Engineer: The target is a molecular chaperone TorD family protein from Anaerolineae, possibly one domain of it.

Target sequence: MEDELTRAEVSEILESRAASYSFLSRAYRQEVSVEFLEGLVEELAKAPEEDAESKGHRLLRDYARRIAQADMAKVETDLSAEYASLFLNASSKTVHPFESVYTSTDRLLMQEARDQVVAEYRQEGLARIGEFKEPEDHIAIELEYMAYLCQKAAEGLAAGDLAAATGYLQKQQAFLEKHLLVWIPTFSQDLAKVATSDFFRGIARLTEEHLAMEKETIAELLEAVKEL

Starting nanobody, numbered sequentially: QVQLVQSGGGLVQAGGSLRLSCAASVRIFSLDAVGWYRQAPGKQRELVADITSGGFIRYADSGKGRFTISRDNAKNTVYLQMNRLKPEDTAVYYCHAKKIAFGLTEAWGQGTQVTVSS

Predicted starting complex, target first:
């Protein structure tokens, strides 16, 4: 009991990881909404301070506390303007949220990294609709894919299919190393330098911090599933 | 609280088509996934198709190539177009939505019967 993760504990970790990836993916996918901000306040504004709390989490909790009594429509407007400045406008402060830009020889879109992730998604039977028109190696899409892999591992575990759970954890490990760690830490550092709100500074820090722990976390989950 | 209201369905001859609709009480793109499940008599509920907020689409093998999921964000509605229907597609079809970023929340539509006669 005390020395091994139970099935329930592994499931909770997978769900928490999926929630983290989904949260970060949403923050990068489009401008935040009042609904998103209300969720942030509900989840984080009442959370107690903890000594081991990460810098990214602290920035977001403190931001959530500051906006809890604010005019949410005004906050939404200000963050939407910052989103456009950070990710959409062609300016000296724009950070490009694409793997190909960071990993290709010419730092161009639509390079080898994009083709690799498209092949991975297709192998999972995933297609895409045209409403989010960014290339498939956009940070939001790559993070959402990790959330998907977490959910698939949890589904396998819930069904008692430990081979499926192991397989999806192995896919997470491979995708993390091949497609997330090769660029997102650098991107997150770039974002933290140019962000003006504590929301986007917090998102940048949390992205970096979450991924820094993931290699060890996935390895621990793989070991735990072996002992089930 | 997310509410899902379904429409469409009914009786159709094999080879026919139906379009199912599901209107959501919140903006569709605020959900992490929205889609369709079905349950035939005596069987477990199974995925038919879904769309994630980032635009990934998943189809079950049973309807692949015959069914098309789409959404209209302006109408807060997701659609399932079912073509070349077979008697084995007979089931109650459920709209399903989930949001996981701040903890798992799921909602189910009321269900609609699809009956495909031979």
């Amino acid at each position: 009991m005390e020395d091994e993760l139970t099935r329930a504990e592994v499931s909770e970790i997978l769900e928490s990881r999926a929630a983290s990836y989904s949260f970060l993916s949403r923050a990068y996918r489009q401008e935040v909404s009042v609904e998103f901000l209300e969720g942030l306040v509900e989840e984080l504004a009442k959370a107690p301070e903890e000594d081991a709390e990460s810098k990214g989490h602290r920035l977001l909790r403190d931001y959530a506390r500051r906006i809890a009594q604010a005019d949410m429509a005004k906050v939404e407007t200000d963050l939407s303007a910052e989103y456009a400045s950070l990710f959409l406008n062609a300016s000296s402060k724009t950070v490009h949220p694409f793997e190909s830009v960071y990993t290709s020889t010419d730092r161009l879109l639509m390079q080898e990294a994009r083709d690799q992730v498209v092949a991975e998604y297709r192998q999972e039977g995933l297609a895409r609709i045209g409403e989010f028109k960014e290339p498939e190696d956009h940070i939001a899409i790559e993070l959402e894919y990790m959330a998907y892999l977490c959910q698939k591992a949890a589904e396998g575990l819930a069904a008692g299919d430990l081979a499926a759970a192991t397989g999806y954890l192995q896919k997470q490990q491979a995708f993390l190393e091949k497609h997330l760690l090769v660029w997102i830490p650098t991107f997150s550092q770039d974002l933290a330098k140019v962000a003006t709100s504590d929301f986007f500074r917090g998102i940048a820090r949390l992205t970096e911090e979450h991924l820094a722990m993931e290699k060890e976390t996935i390895a621990e989950l793989l070991e735990a599933v072996k002992e089930l | 609280q997310v509410q899902l209201v379904q429409s469409g369905g009914g009786l159709v001859q094999a080879g026919g088509s139906l379009r199912l609709s599901c209107a959501a009480s919140v903006r569709i793109f605020s959900l992490d996934a929205v889609g369709w499940y079905r349950q035939a008599p005596g069987k477990q509920r199974e995925l038919v198709a879904d769309i994630t907020s980032g635009g990934f689409i998943r189809y079950a093998d049973s309807g692949k190539g015959r069914f098309t999921i789409s959404r209209d964000n302006a109408k807060n509605t997701v659609y399932l177009q079912m073509n070349r229907l077979k008697p084995e597609d007979t089931a109650v079809y459920y709209c399903h939505a989930k949001k996981i970023a701040f903890g798992l929340t799921e909602a189910w539509g009321q269900g609609t019967q699809v009956t495909v006669s031979s």

Analyst: All structures and binding changes here are computational predictions, not measurements.

Engineer: The first variant is p.Phe56Val + p.Phe102Leu. In the binder's CDR2, Phe56 packs against target Tyr121, Leu126, Arg128, Ile141, Glu144 and Tyr145. In CDR3, Phe102 rests on target Phe23, Gly39, Leu40 and Glu43. What happens?

Analyst: Predicted affinity falls, and the starting nanobody remains the working design. No reliable pose emerges. Smaller aliphatic side chains probably cover less surface than the rings, though either replacement could be responsible.

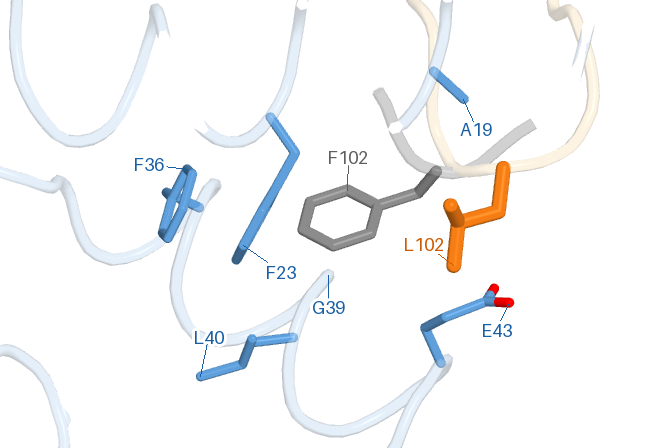
The p.Phe102Leu replacement, overlaid on the earlier pose near target Phe23, Leu40 and Glu43, with the old side chain gray, the new one orange and target residues blue. Each close-up shows one of several predicted models, with close polar atoms joined by dashes; only those that persist from model to model count as bonds in the text.

Engineer: What about p.Asp32Glu + p.Phe102Tyr? Asp32, in CDR1, only grazes target Ser22, and Phe102 lies against the target's Phe23 patch.

Analyst: The pair is predicted to be deleterious, so it is dropped. Again the binding mode is uncertain. Tyrosine's hydroxyl may suit that patch poorly, or the longer acid may be awkward beside Ser22.

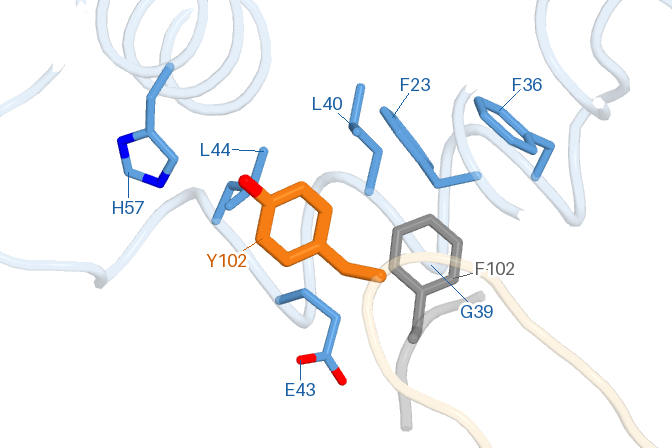
The p.Phe102Tyr replacement with target Phe23, Phe36, Leu40 and Glu43.

Engineer: And p.Ser53Gly, where the CDR2 serine hydrogen-bonds to target Arg29?

Analyst: That is predicted to be beneficial, and Gly53 enters the working design. Its backbone hydrogen-bonds to target Glu144. Glycine permits backbone angles that other residues resist, which may help the loop settle against the target.

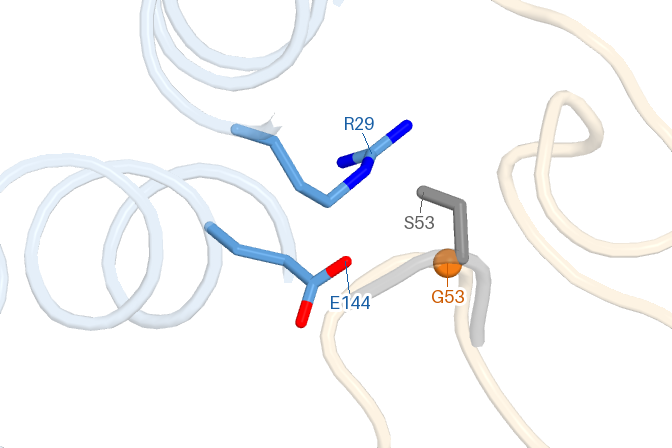
The p.Ser53Gly replacement with target Arg29 and Glu144.

Engineer: Next is p.Ile57Glu. This CDR2 isoleucine packs on target Ala127 and Ile129, with a backbone-to-backbone hydrogen bond to Ala127.

Analyst: Predicted affinity decreases sharply, and the working design keeps Ile57. With no dependable pose, I can only infer that this version of the loop relies on the isoleucine's hydrophobic contact.

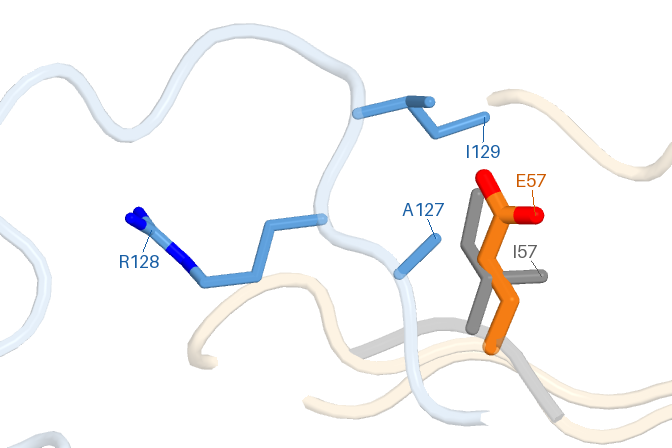
The p.Ile57Glu replacement with target Ala127, Arg128 and Ile129.

Engineer: How does p.Gly55Val + p.Ile57Glu + p.Gly103Lys fare? Gly55, in CDR2, bonds through its backbone to that of target Ile129. Ile57 has the contacts just described, and Gly103, in CDR3, skims target Ala19.

Analyst: Predicted affinity rises, and all three are carried forward. Val55 retains the backbone bond and packs against target Arg29, Phe132, Ile141 and Glu144. Glu57 preserves the isoleucine's contacts, while Lys103 just reaches target Glu43. Binder Asp32 gains a hydrogen bond to target Ser22, although binder Thr52 and Gly54 lose theirs to target Glu144, and Gly54 also its bond to target Arg128.

Valine plausibly fills space that glycine left empty, anchoring the loop enough to accommodate a glutamate that is damaging alone. Its contribution isn't isolated, however.

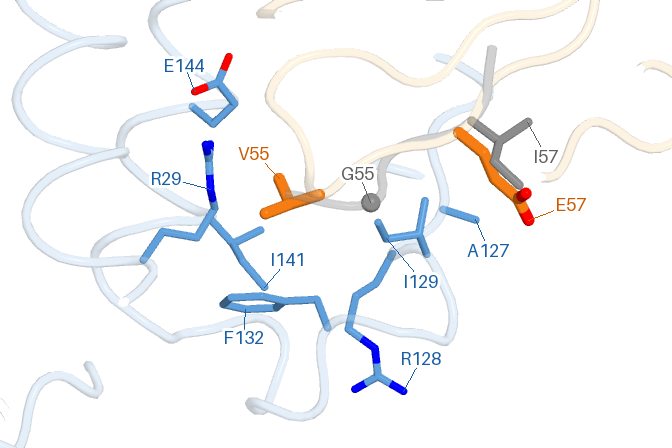
The p.Gly55Val + p.Ile57Glu replacements with target Arg29, Ala127, Ile129, Phe132, Ile141 and Glu144.

Engineer: Consider p.Phe102Ile. The ring now contacts target Phe23, Phe36, Gly39, Leu40 and Glu43.

Analyst: It is predicted to be damaging, so Phe102 stays. Isoleucine touches target Phe23, Glu43 and Leu44 but misses Phe36, Gly39 and Leu40. Binder Asp32 also loses its bond to target Ser22, and binder Ile100 its packing on target Ala18. A flat, nonpolar ring seems to span this patch better than a branched chain.

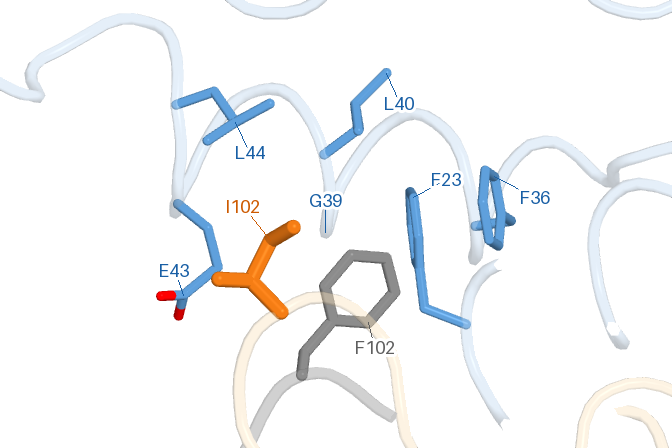
The p.Phe102Ile replacement with target Phe23, Phe36, Leu40, Glu43 and Leu44.

Engineer: What does p.Asp32Gly do, given the aspartate's hydrogen bond to target Ser22?

Analyst: Predicted affinity decreases, and Asp32 is retained. Glycine makes no lasting contact. Binder Phe102 and Leu104 pick up target Leu44 and Ala19, respectively, but binder Glu57, Arg71 and Ile100 lose packing on target Ala127, Glu131 and Ala18. The aspartate may help position the nanobody as a whole.

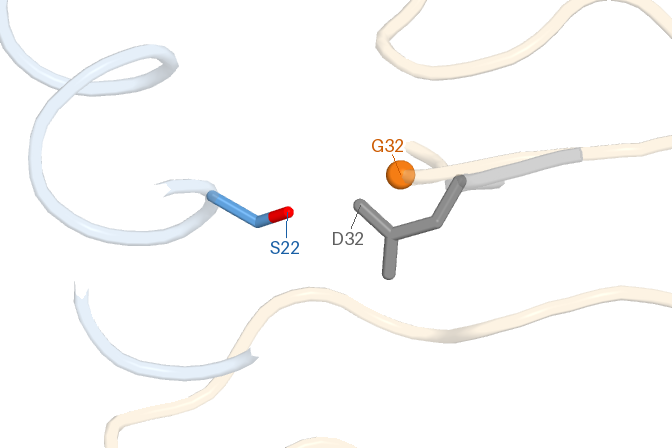
The p.Asp32Gly replacement with target Ser22.

Engineer: Now p.Val55Phe + p.Phe56Val, which swaps two neighbours. Val55 sits among target Arg29, Phe132, Ile141 and Glu144, and Phe56 against target Tyr121, Leu126, Ile141, Glu144 and Tyr145.

Analyst: The swap is predicted to be strongly deleterious and is discarded. It yields no trustworthy pose. The composition is unchanged, so placement evidently matters: a ring may crowd position 55 while valine underfills position 56.

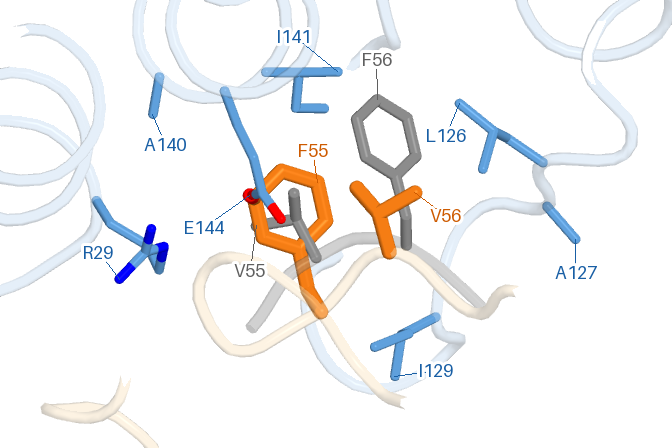
The p.Val55Phe + p.Phe56Val replacements with target Arg29, Leu126, Ile129, Ile141 and Glu144.

Engineer: What of p.Ser30Arg + p.Ala101Val? Ser30, in CDR1, hydrogen-bonds to target Glu35, and Ala101, in CDR3, packs on target Ser22 and Phe23.

Analyst: They are predicted to be neutral, leaving the working design as it is. Arg30 forms a salt bridge with target Glu35 and a hydrogen bond to target Ser33, and Val101 keeps alanine's partners. Binder Ile100 gains target Ala19, but Asp32 loses its bond to target Ser22. Gains and losses may cancel, and salt bridges often add little when exposed to water.

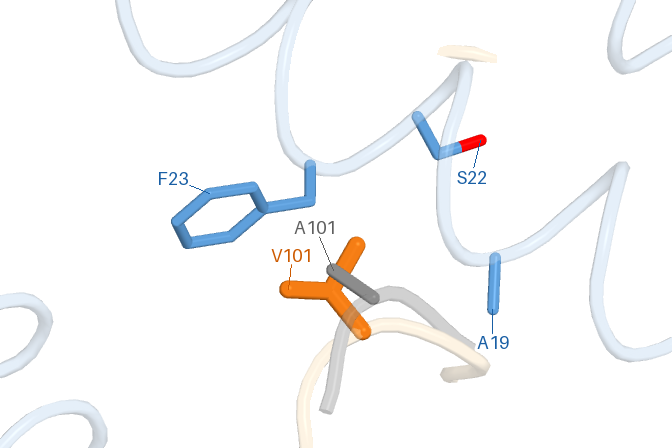
The p.Ala101Val replacement with target Ala19, Ser22 and Phe23.

Engineer: Then there is p.Phe29Val + p.Thr52Leu. Phe29, in CDR1, leans on target Gln30, while Thr52, in CDR2, now only brushes target Leu126.

Analyst: This combination is predicted to be advantageous and becomes the working design. Val29 has just glancing contact with target Arg26, Arg29 and Gln30, whereas Leu52 packs on target Tyr148. Exchanging an underused polar group for a hydrophobic contact is a likely explanation, though the valine may contribute too.

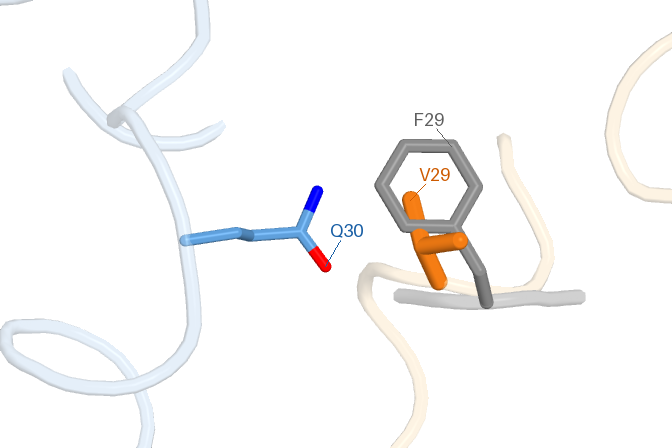
The p.Phe29Val replacement with target Gln30.

Engineer: How about p.Val55Tyr + p.Glu57Trp? Val55 occupies its site by target Phe132 and Ile141, and Glu57 lies on target Ala127 and Ile129.

Analyst: Predicted affinity falls steeply, so neither is kept. Tyr55 adds hydrogen bonds to target Ser25 and Arg29 and packing on Ala140. Trp57 holds the backbone bond but no longer packs on Ala127. Meanwhile binder Phe56 loses target Tyr145, and framework Arg71 stops packing on target Glu131. The bulky rings may displace their neighbours, at a cost the new bonds cannot repay.

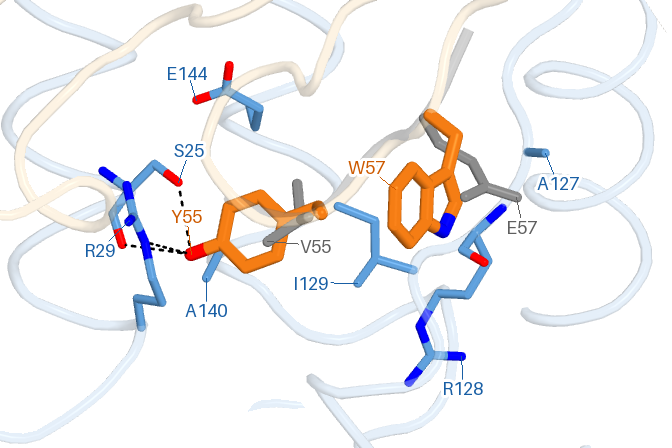
The p.Val55Tyr + p.Glu57Trp replacements with target Ser25, Arg29, Ala127, Ile129, Ala140 and Glu144.

Engineer: In CDR3, take p.Ile100Tyr + p.Ala101Ile. Ile100 rests on target Ala18 and Ser22, and Ala101 on target Phe23.

Analyst: The result is predicted to be damaging, and both original residues stay. Tyr100 packs on target Ala19, Ser22 and Gln151, while Ile101 leaves Phe23 and scarcely meets Phe36. Enlarging both side chains together probably spoils the loop's close fit to the helical surface.

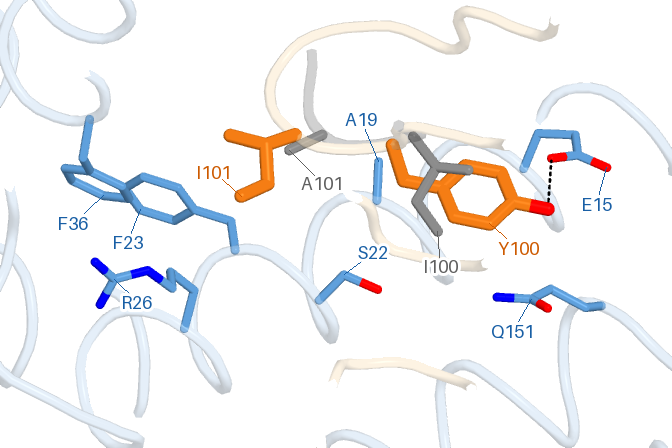
The p.Ile100Tyr + p.Ala101Ile replacements with target Ala19, Ser22, Phe23, Phe36 and Gln151.

Engineer: And p.Ile51Ala + p.Ala101Pro? Ile51, in CDR2, packs on target Ile129, and Ala101 still sits on target Phe23.

Analyst: Predicted affinity decreases greatly, and the working design is unchanged. Ala51 hardly reaches Ile129. Pro101 keeps Phe23, but adjacent Ile100 comes off target Ala18 and Ser22. Lost hydrophobic contact in CDR2 and a constrained backbone in CDR3 could each contribute.

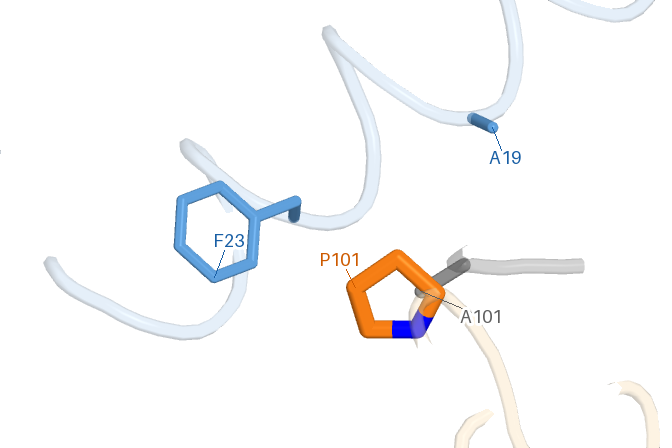
The p.Ala101Pro replacement with target Ala19 and Phe23.

Engineer: What happens with p.Val55Pro alone? The valine packs on target Arg29, Phe132, Ile141 and Glu144 and bonds to the Ile129 backbone.

Analyst: It is predicted to be highly deleterious, so Val55 remains. Proline keeps the backbone bond and most of the packing, losing Arg29. That modest difference doesn't readily explain so large a drop. Proline's ring may strain the loop.

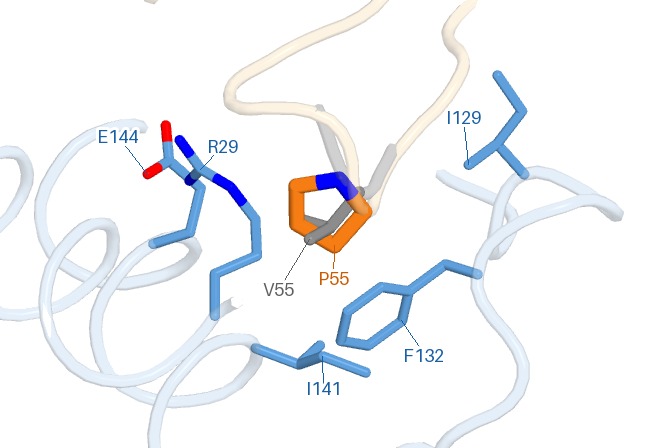
The p.Val55Pro replacement with target Arg29, Ile129, Phe132, Ile141 and Glu144.

Engineer: How does p.Glu57Thr + p.Lys98Leu compare? Glu57 packs on target Ala127 and Ile129, and Lys98, in CDR3, makes only faint contact with target Gln151.

Analyst: Predicted affinity falls, and the pair is set aside. Thr57 maintains the backbone bond to Ala127 and packing on Ile129, but not packing on Ala127. Leu98 finds no stable partner. The shorter side chain at 57 may matter, as may the lysine's removal.

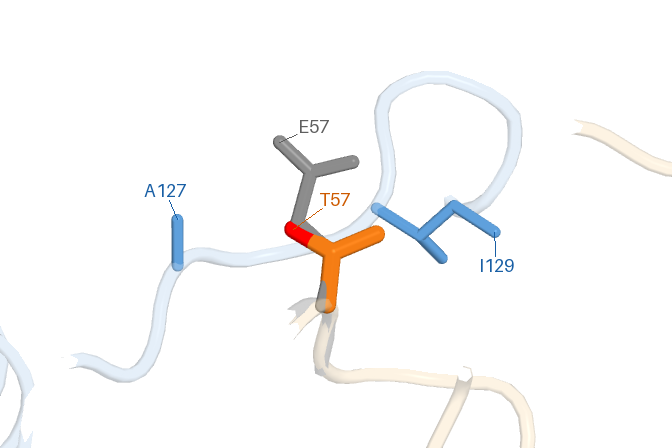
The p.Glu57Thr + p.Lys98Leu replacements with target Ala127 and Ile129.

Engineer: Which design is best overall?

Analyst: The one carrying p.Phe29Val + p.Thr52Leu + p.Ser53Gly + p.Gly55Val + p.Ile57Glu + p.Gly103Lys. Its predicted affinity is far above the starting nanobody's, and its interface is modelled with confidence.

Its sequence: QVQLVQSGGGLVQAGGSLRLSCAASVRIVSLDAVGWYRQAPGKQRELVADILGGVFERYADSGKGRFTISRDNAKNTVYLQMNRLKPEDTAVYYCHAKKIAFKLTEAWGQGTQVTVSS

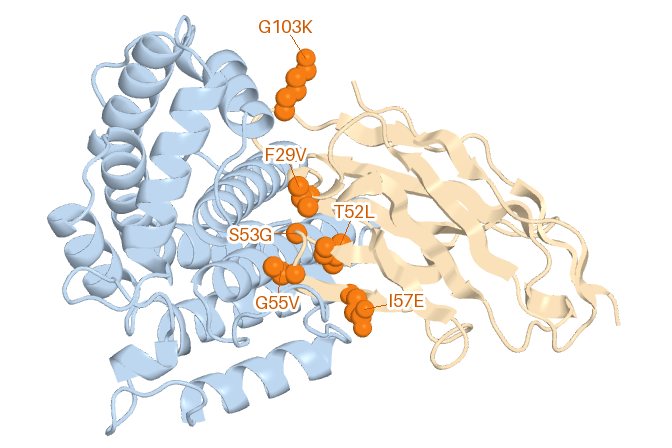
The whole final complex, with the target pale blue, the binder pale orange and side chains that differ from the start as orange spheres.

Engineer: So what does this target want from a binder?

Analyst: The predictions favor a closely fitted, largely hydrophobic CDR2. That means compact Val55 against target Phe132 and Ile141, aromatic Phe56 against target Tyr121, Leu126 and Tyr145, and aliphatic Ile51 and Leu52 on target Ile129 and Tyr148. Glycine suits position 53, its backbone now bonding to target Arg29. Binder positions 55 and 57 pair with the backbone of target Ile129 and Ala127, and glutamate at 57 is accommodated only in the variants that also carry Val55 and Lys103.

In CDR3, they favor Ile100 on target Ala18 and Ser22, then a small residue at 101 and phenylalanine at 102, both on target Phe23. Asp32 is preferred over glycine, and binder Arg27 and Arg71 supply salt bridges to target Glu35 and Glu131.

They argue against proline at 55 and isoleucine at 102. Less certainly, because these came in combinations, they disfavor aromatic rings at 55, shrinking 51 or 56, proline at 101, and enlarging 100 and 101 together.